# Covering the H84 loop of a DUF3168 protein with two helices

## The surface under the binder

The target was a DUF3168 domain-containing protein from Sphingobium, and the chain modelled may be only one domain of it. The binder, a 94-residue minibinder, laid two helices across a patch built mostly from loops. At one edge sat the acidic residues D17, E78 and E82. In the middle ran the S83 to I87 loop, with H84 at its centre. Beyond it lay the N49 to T52 loop, Y111, and the end of the chain from S113 to P117, where K114 added a positive charge.

All structures here, and every verdict on whether a mutation helped or hurt, came from computation; none was tested at the bench.

Target sequence: MSISLLVQHINALVKADPALAAINPGLVNYGIPSKLPAIYIDAVTLDTNNRTNMTFNLVYATNKMAVTEFDTAQAILEALQESHAIIASRLTPRAEPEDNVSSWLIPCIFYASKLNP

Starting design: SPNPPPGTRAGRRQARRAKLRPEVLYFIPATERELPAQRAARIVLRAQVAAASPARRSPEYRRLARELARLESSIRQDTRYLPHLKRKLRRLDQ

Predicted structure:
Amino acid sequence: MSISLLVQHINALVKADPALAAINPGLVNYGIPSKLPAIYIDAVTLDTNNRTNMTFNLVYATNKMAVTEFDTAQAILEALQESHAIIASRLTPRAEPEDNVSSWLIPCIFYASKLNP
Amino acid sequence: SPNPPPGTRAGRRQARRAKLRPEVLYFIPATERELPAQRAARIVLRAQVAAASPARRSPEYRRLARELARLESSIRQDTRYLPHLKRKLRRLDQ
């Protein structure tokens, strides 16, 4: 199991919706990009007691501080929930040190083994 | 009309849900069948590991122990996965 399979699957989900793809004109990758708004992957963990899945956060980061950014984050959550191989159930704000940056964090489980039945 | 135009956000969401539904309907019964079979196999494999345990350095013991570890992991995975799939199906039926 590799992080590249996770990145590939996340990009497939994001690219399937042009409004989400427009947030990241390049690839969705690990780590915050220099330009916002962005979707990125964070905190990848392989459970040593269960080597068949991977946990990660998908993060939506933006310079807009408006509550309407919640609608964008919800659309991202919906796309994740509409993959049979991803379990995502929460959308939480994350404090950022920068004054004009807000983030929305989606904790996820990725079942890579279910992509190749 | 209940069918949003295909080029809209609502139309693409409907297309994602239409793709998801047959996948969920496949994996729910597949997982429901697999879990009891995995649990029965675990009983047998645990007994085989126990019988081979006096020779812990043997290739047979090491092979059986690896097989048991993989089976335990698969059972934990499917035990967690099944209720998540059922929740996805409930959302699709809304």

In this first working design, helix 1 of the binder faced the acidic edge with R9, R12, R13 and R16, then met H84 with L20, E23 and F27. Helix 2 ran from R76, near N49, to K88, beside the H84 loop.

## The H84 loop

The first mutant carried R13H, E23A and K88L. In the working design, R13 formed salt bridges with target E78 and E82, E23 hydrogen-bonded to target H84, and the side chain of K88 hydrogen-bonded to the backbone of Q81, S83 and I86. The combination is predicted to be strongly deleterious. The model could not place the mutant reliably, so there are no new contacts to read. One likely factor is that leucine has no polar group to replace the hydrogen bonds of K88.

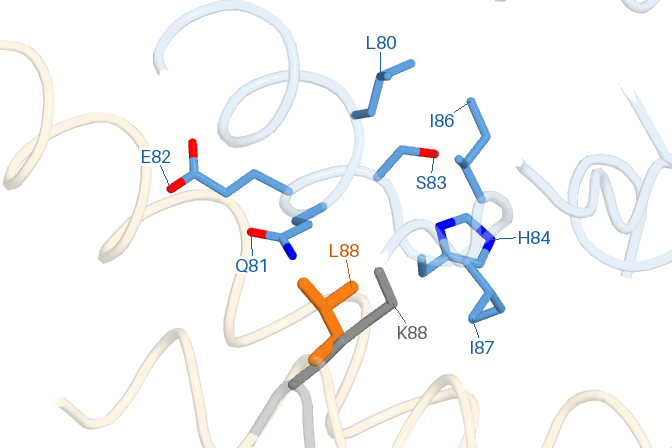
K88L laid onto the earlier design's pose, with the old side chain in gray, the new one in orange and target residues including Q81, S83, H84 and I86 in blue. Throughout, dashed lines are the polar contacts of just the one model drawn; a bond that most other predictions lack is treated as absent in the text.

The second mutant combined F27R, Y81M and K88I. F27 packed against target H84, K114 and P117; Y81 packed on Y111 and K114 and hydrogen-bonded to the backbone of H84; K88 held the loop as before. Again the predicted effect is negative, and large. No dependable placement emerged. F27R may have contributed by setting a positive charge near K114, which is also positive, but the three mutations cannot be separated.

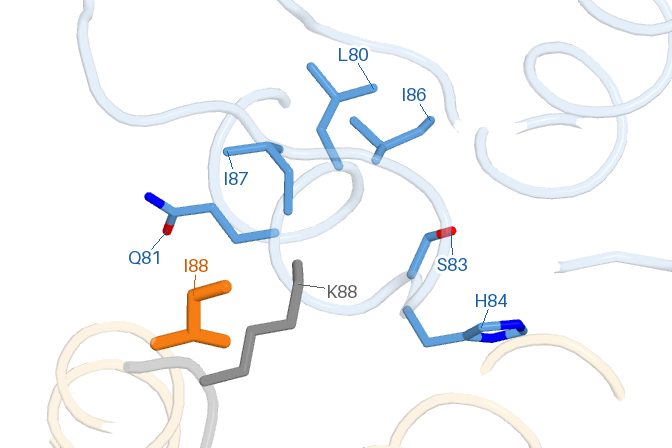
K88I laid onto the earlier design's pose, near target residues Q81, S83, H84 and I86.

## The middle of helix 2: T52, Y111 and K114

R16I and Q77H came next. R16 formed salt bridges with target D17 and E82, while Q77 packed on T52 and Y111 and hydrogen-bonded to S113 and to the backbone of T52. This pair is predicted to be deleterious, by a plain margin rather than a large one. The new contacts could not be resolved. Isoleucine carries no charge to offer D17 and E82, which probably counted against the mutant; the share due to Q77H is unknown.

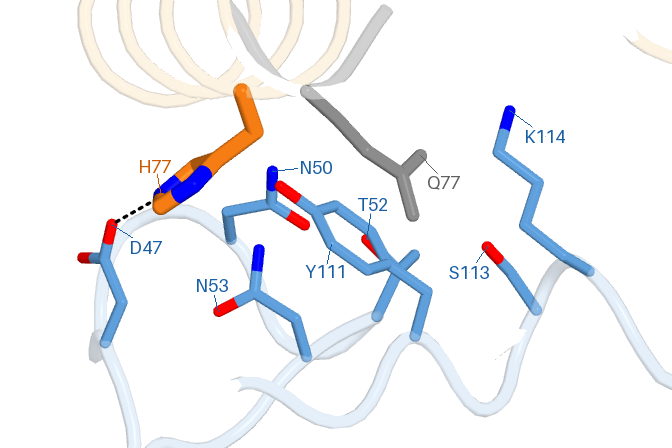
Q77H beside target residues N50, T52, Y111 and S113.

Another mutant joined F27G, D78E and K88T. Here F27 was the aromatic contact with H84, K114 and P117, D78 formed a salt bridge with K114, and K88 hydrogen-bonded to the H84 loop. The predicted effect is strongly negative, without a trustworthy pose. D78E kept the negative charge, so charge loss there is not the explanation. F27G, by contrast, left no side chain to pack, a plausible part of the cost.

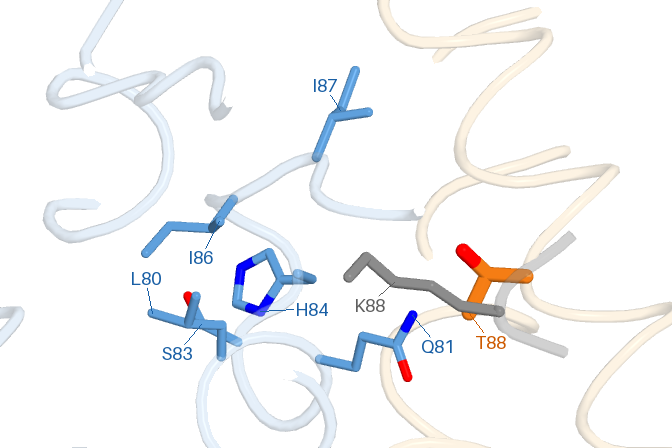
K88T beside target residues Q81, S83, H84 and I86.

With E23D and D78L, the working design stood to change its hydrogen bond from E23 to target H84 and its salt bridge from D78 to K114. The pair is predicted to be highly deleterious, and the model gave no settled interface. E23D preserved a negative charge on a shorter side chain, whereas D78L removed one opposite K114. The latter is the more obvious chemical loss, though the two were never separated.

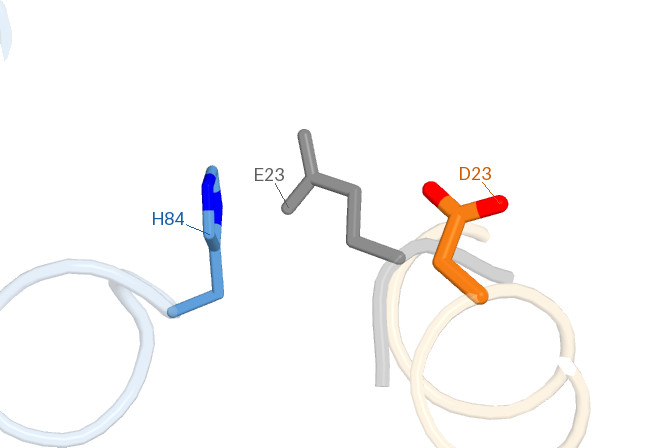
E23D laid onto the earlier design's pose, beside target H84.

## The acidic edge: D17, E78 and E82

R16K, R76K and Y81F were tried together. R16 paired with target D17 and E82, the side chain of R76 hydrogen-bonded to the backbone of N49, and Y81 touched H84, Y111 and K114. A large negative effect is predicted, again with the mutant's placement uncertain. Both lysines kept their positive charge. Phenylalanine, however, lacks the hydroxyl of Y81 and so could not replace its side-chain hydrogen bond, which may have mattered.

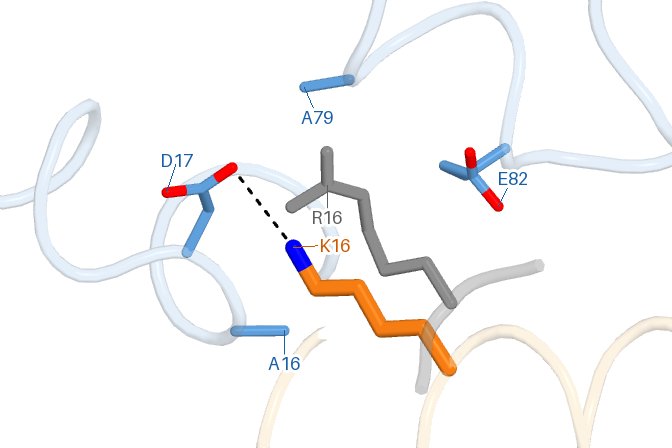
R16K beside target residues D17, A79 and E82.

The next mutant held R16Y and F27L, changing the same acidic contact and the F27 packing on H84, K114 and P117. It is predicted to be far less favorable than the working design, and its contacts were not reliably modelled. Tyrosine is normally uncharged, so it could not restore the salt bridges of R16. F27L also gave up an aromatic ring, leaving the blame undivided.

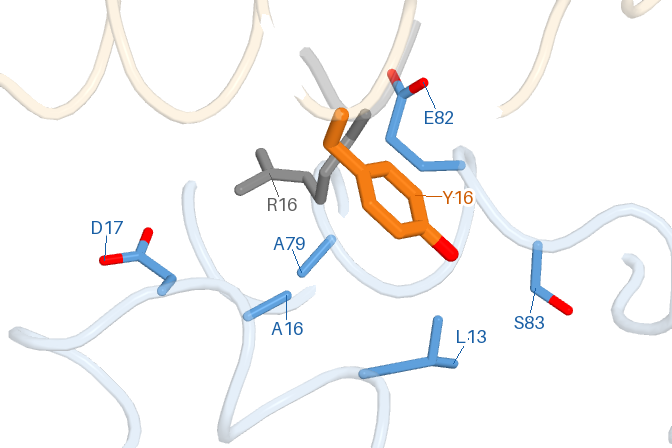
R16Y beside target residues D17, A79 and E82.

R9F and R91L altered one residue on each helix. R9 formed a salt bridge with target E78, while R91 made only slight contact with Q81. The mutant is predicted to be strongly deleterious. With no confident arrangement to inspect, the contacts do not explain why so large an effect followed from these two changes.

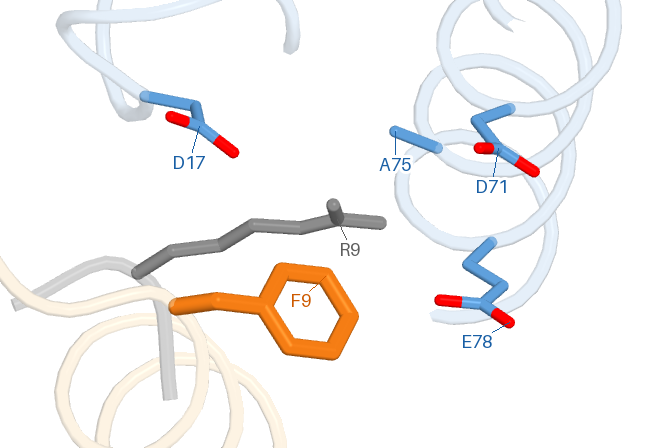
R9F beside target residues D17, A75 and E78.

L20W, R76L and L85K formed another triple mutant. L20 packed on target E82, S83 and H84; R76 hydrogen-bonded to the backbone of N49; L85 lightly touched H84. The predicted effect is negative and large, and the modelled pose was too uncertain to interpret. Leucine at 76 could not make the side-chain hydrogen bond of arginine, one probable loss among three changes.

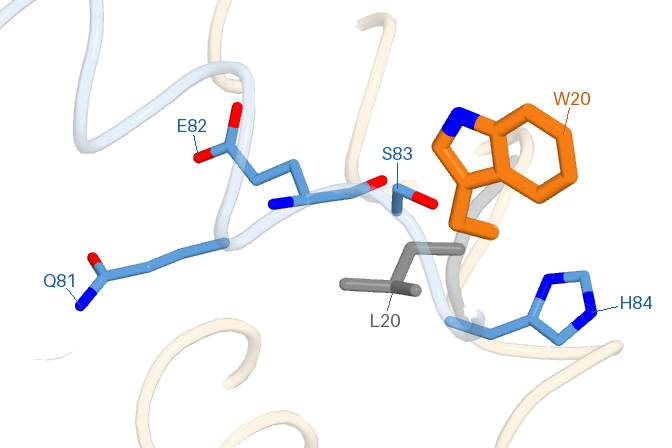
L20W laid onto the earlier design's pose, beside target residues E82, S83 and H84.

## The K114 to P117 stretch and I87

F27W was paired with R80L. F27 packed on target H84, K114 and P117, and R80 had slight contacts with D47, N50 and Y111. This mutant is predicted to be beneficial, and both mutations were carried into the working design. W27 kept all the packing of F27 and added a side-chain hydrogen bond to the backbone of K114; L80 lightly touched I87 and Y111. The backbone of Q77 also gained a hydrogen bond to Y111. Tryptophan's larger aromatic surface, with a polar group in its ring, suits those contacts, but R80L may share the credit.

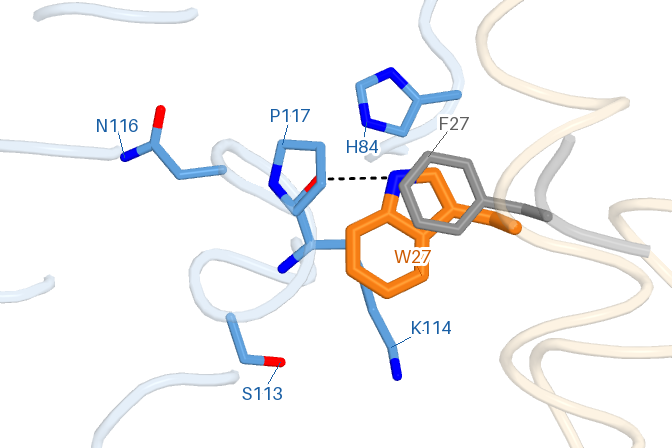
F27W beside target residues H84, K114, N116 and P117.

On this new background, R16L, L20V and Y81F were combined. R16 still bridged to D17 and E82, L20 packed on E82, S83 and H84, and Y81 made its hydrogen bond and packing contacts. The mutant is predicted to be strongly deleterious and was set aside. This time the contacts could be read. L16 kept packing on E82 but lost the salt bridges, V20 made only light contact, and F81 still packed on H84, Y111 and K114 without the hydrogen bond. W27 lost its packing on H84, and K88 lost two of its backbone hydrogen bonds. The binder's own H84 gained hydrogen bonds to the target loop, but they evidently did not compensate in the prediction. Lost charge at 16 is a likely contributor.

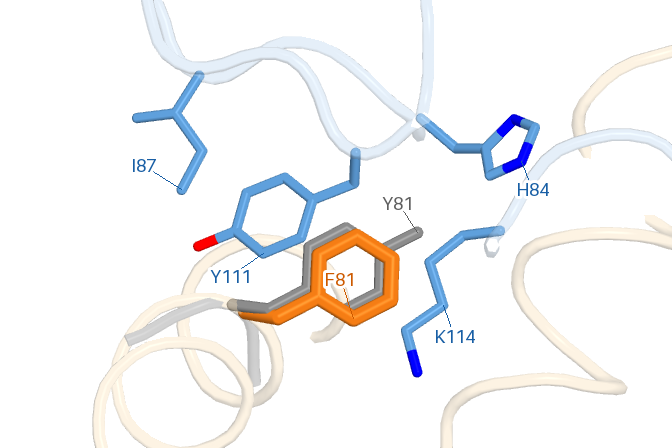
Y81F beside target residues H84, I87, Y111 and K114.

L80F and R91K changed two light contacts: L80 with target I87 and Y111, and R91 with Q81. The pair is predicted to be neutral, so the working design stayed as it was. F80 packed on I87 and I109, K91 still lightly touched Q81, and Q77 gained a hydrogen bond to N50. The larger hydrophobic side chain found more to pack against, yet that brought no clear predicted gain.

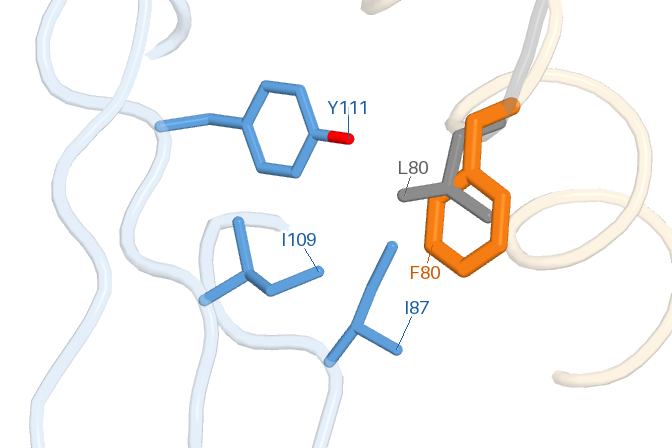
L80F beside target residues I87, I109 and Y111.

W27F restored the original residue at 27, alongside Y81L. W27 packed on H84, K114 and P117 and hydrogen-bonded to the backbone of K114; Y81 packed on Y111 and K114 and hydrogen-bonded to the backbone of H84. The predicted effect is strongly negative, with no well-defined pose. Neither new side chain can form a hydrogen bond, a likely handicap, though the separate costs remain unknown.

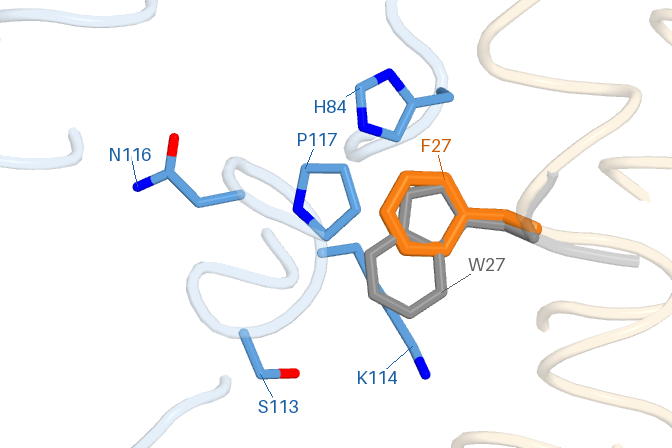
W27F beside target residues H84, K114, N116 and P117.

## The N49 to T52 loop and its neighbours

R17L and Q77G were introduced together. R17 packed on target E82, and in the current model Q77 made a backbone hydrogen bond to Y111. The mutant is predicted to be beneficial and became the working design. L17 still packed on E82, and G77 kept its backbone hydrogen bond, which needs no side chain. Nearby, S74 gained a hydrogen bond to T52, L80 now packed on I87, and S73 shifted its packing from N49 to N50. R9 lost its salt bridge with E78. Retained contacts help explain why the changes were tolerated, but not which one brought the gain.

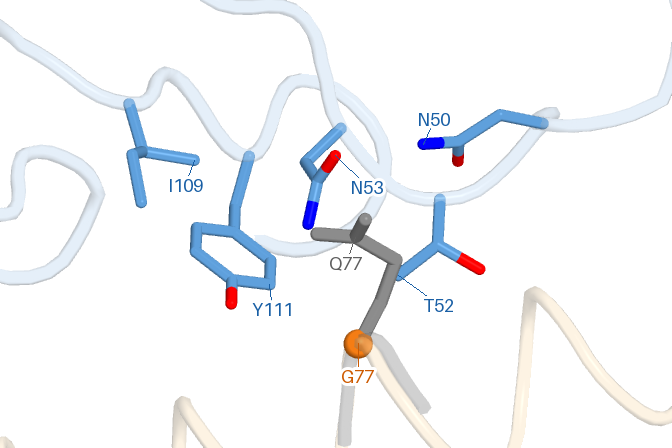
Q77G beside target residues N50, T52, N53 and Y111.

R9P, R13K and S74D followed. R9 now barely met A75, R13 had a salt bridge with target E82, and S74 hydrogen-bonded to T52. Their predicted effect is positive, and all three were carried forward. P9 had no steady contact with the target, and K13 touched E82 only lightly. D74 packed on R51 and T52 and formed a salt bridge with R51, while R16 gained packing on D17 and S73 lost its packing on N50. The negative charge of D74 opposite positive R51 is the clearest likely benefit, without proving that S74D acted alone.

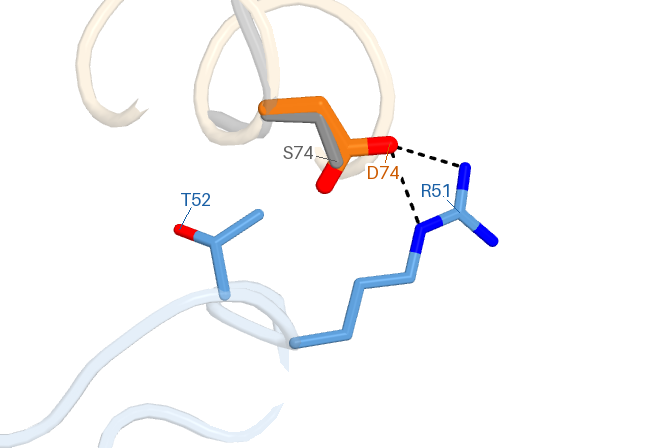
S74D beside target residues R51 and T52.

A further mutant carried L71F, Y81K and H84G. L71 lightly touched target R51, Y81 packed on Y111 and K114 and hydrogen-bonded to the backbone of target H84, and the binder's H84 packed on I87. The set is predicted to be strongly deleterious, so the working design was unchanged. Its interface could not be modelled with confidence. Y81K would have brought a second positive charge near K114, one possible problem among the three.

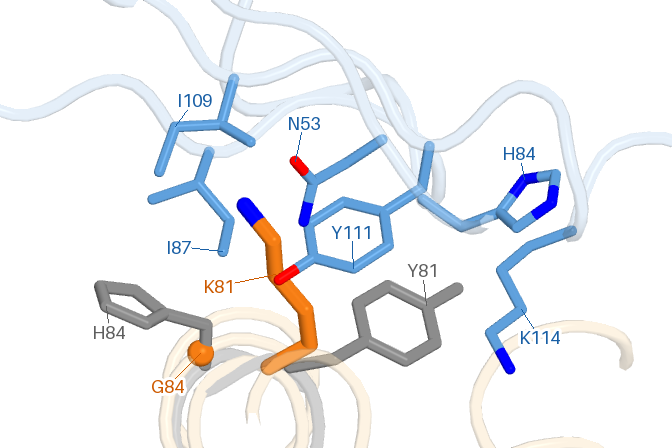
Y81K and H84G laid onto the earlier design's pose, beside target residues H84, I87, Y111 and K114.

## The finished interface and what this target wants

The overall best was the design carrying R9P, R13K, R17L, F27W, Q77G, S74D and R80L. It is predicted to be far better than the starting design.

Final design: SPNPPPGTPAGRKQARLAKLRPEVLYWIPATERELPAQRAARIVLRAQVAAASPARRSPEYRRLARELARLESDIRGDTLYLPHLKRKLRRLDQ

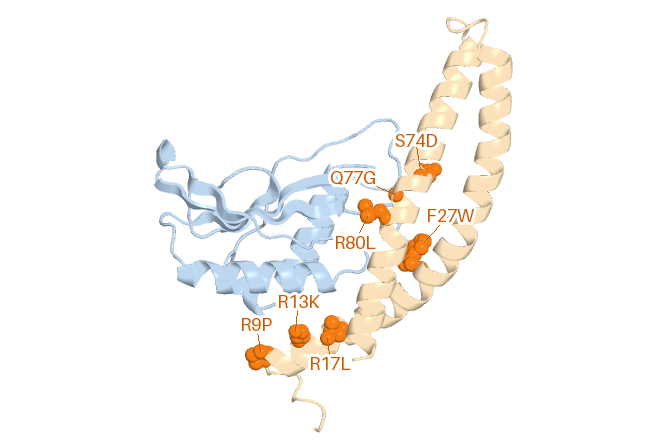
The whole final complex, with the target pale blue, the binder pale orange and the side chains that differ from the start shown as orange spheres.

The predictions favor a large aromatic residue at binder position 27, against target H84, K114 and P117. Tryptophan came with a gain; arginine, glycine, leucine and a return to phenylalanine all appeared in unfavorable mutants. None was tested alone.

Around the H84 loop, they favor keeping K88, whose side chain reaches several backbone positions, and Y81, which combines packing with a hydrogen bond. Leucine, isoleucine and threonine at 88 fared badly, as did methionine, phenylalanine, leucine and lysine at 81, always alongside other mutations. L20 and E23 also merit caution, since every mutant that changed them was unfavorable.

At the acidic edge, R16 is the arginine to keep, facing D17 and E82. Even lysine there appeared in a poor mutant, so positive charge alone may not be enough. R9 and R13 look more flexible, because R9P and R13K were part of a favorable set, although R9F and R13H were not.

On helix 2, a negative charge at 74 suits R51, and one at 78 suits K114. At 77, glycine was accepted with its backbone hydrogen bond intact, while at 80 a hydrophobic residue fits beside I87, with no clear advantage in making it larger. What to avoid, on this evidence, is giving up polar or charged contacts at 16, 81 and 88 for packing alone, or placing positive charge beside K114.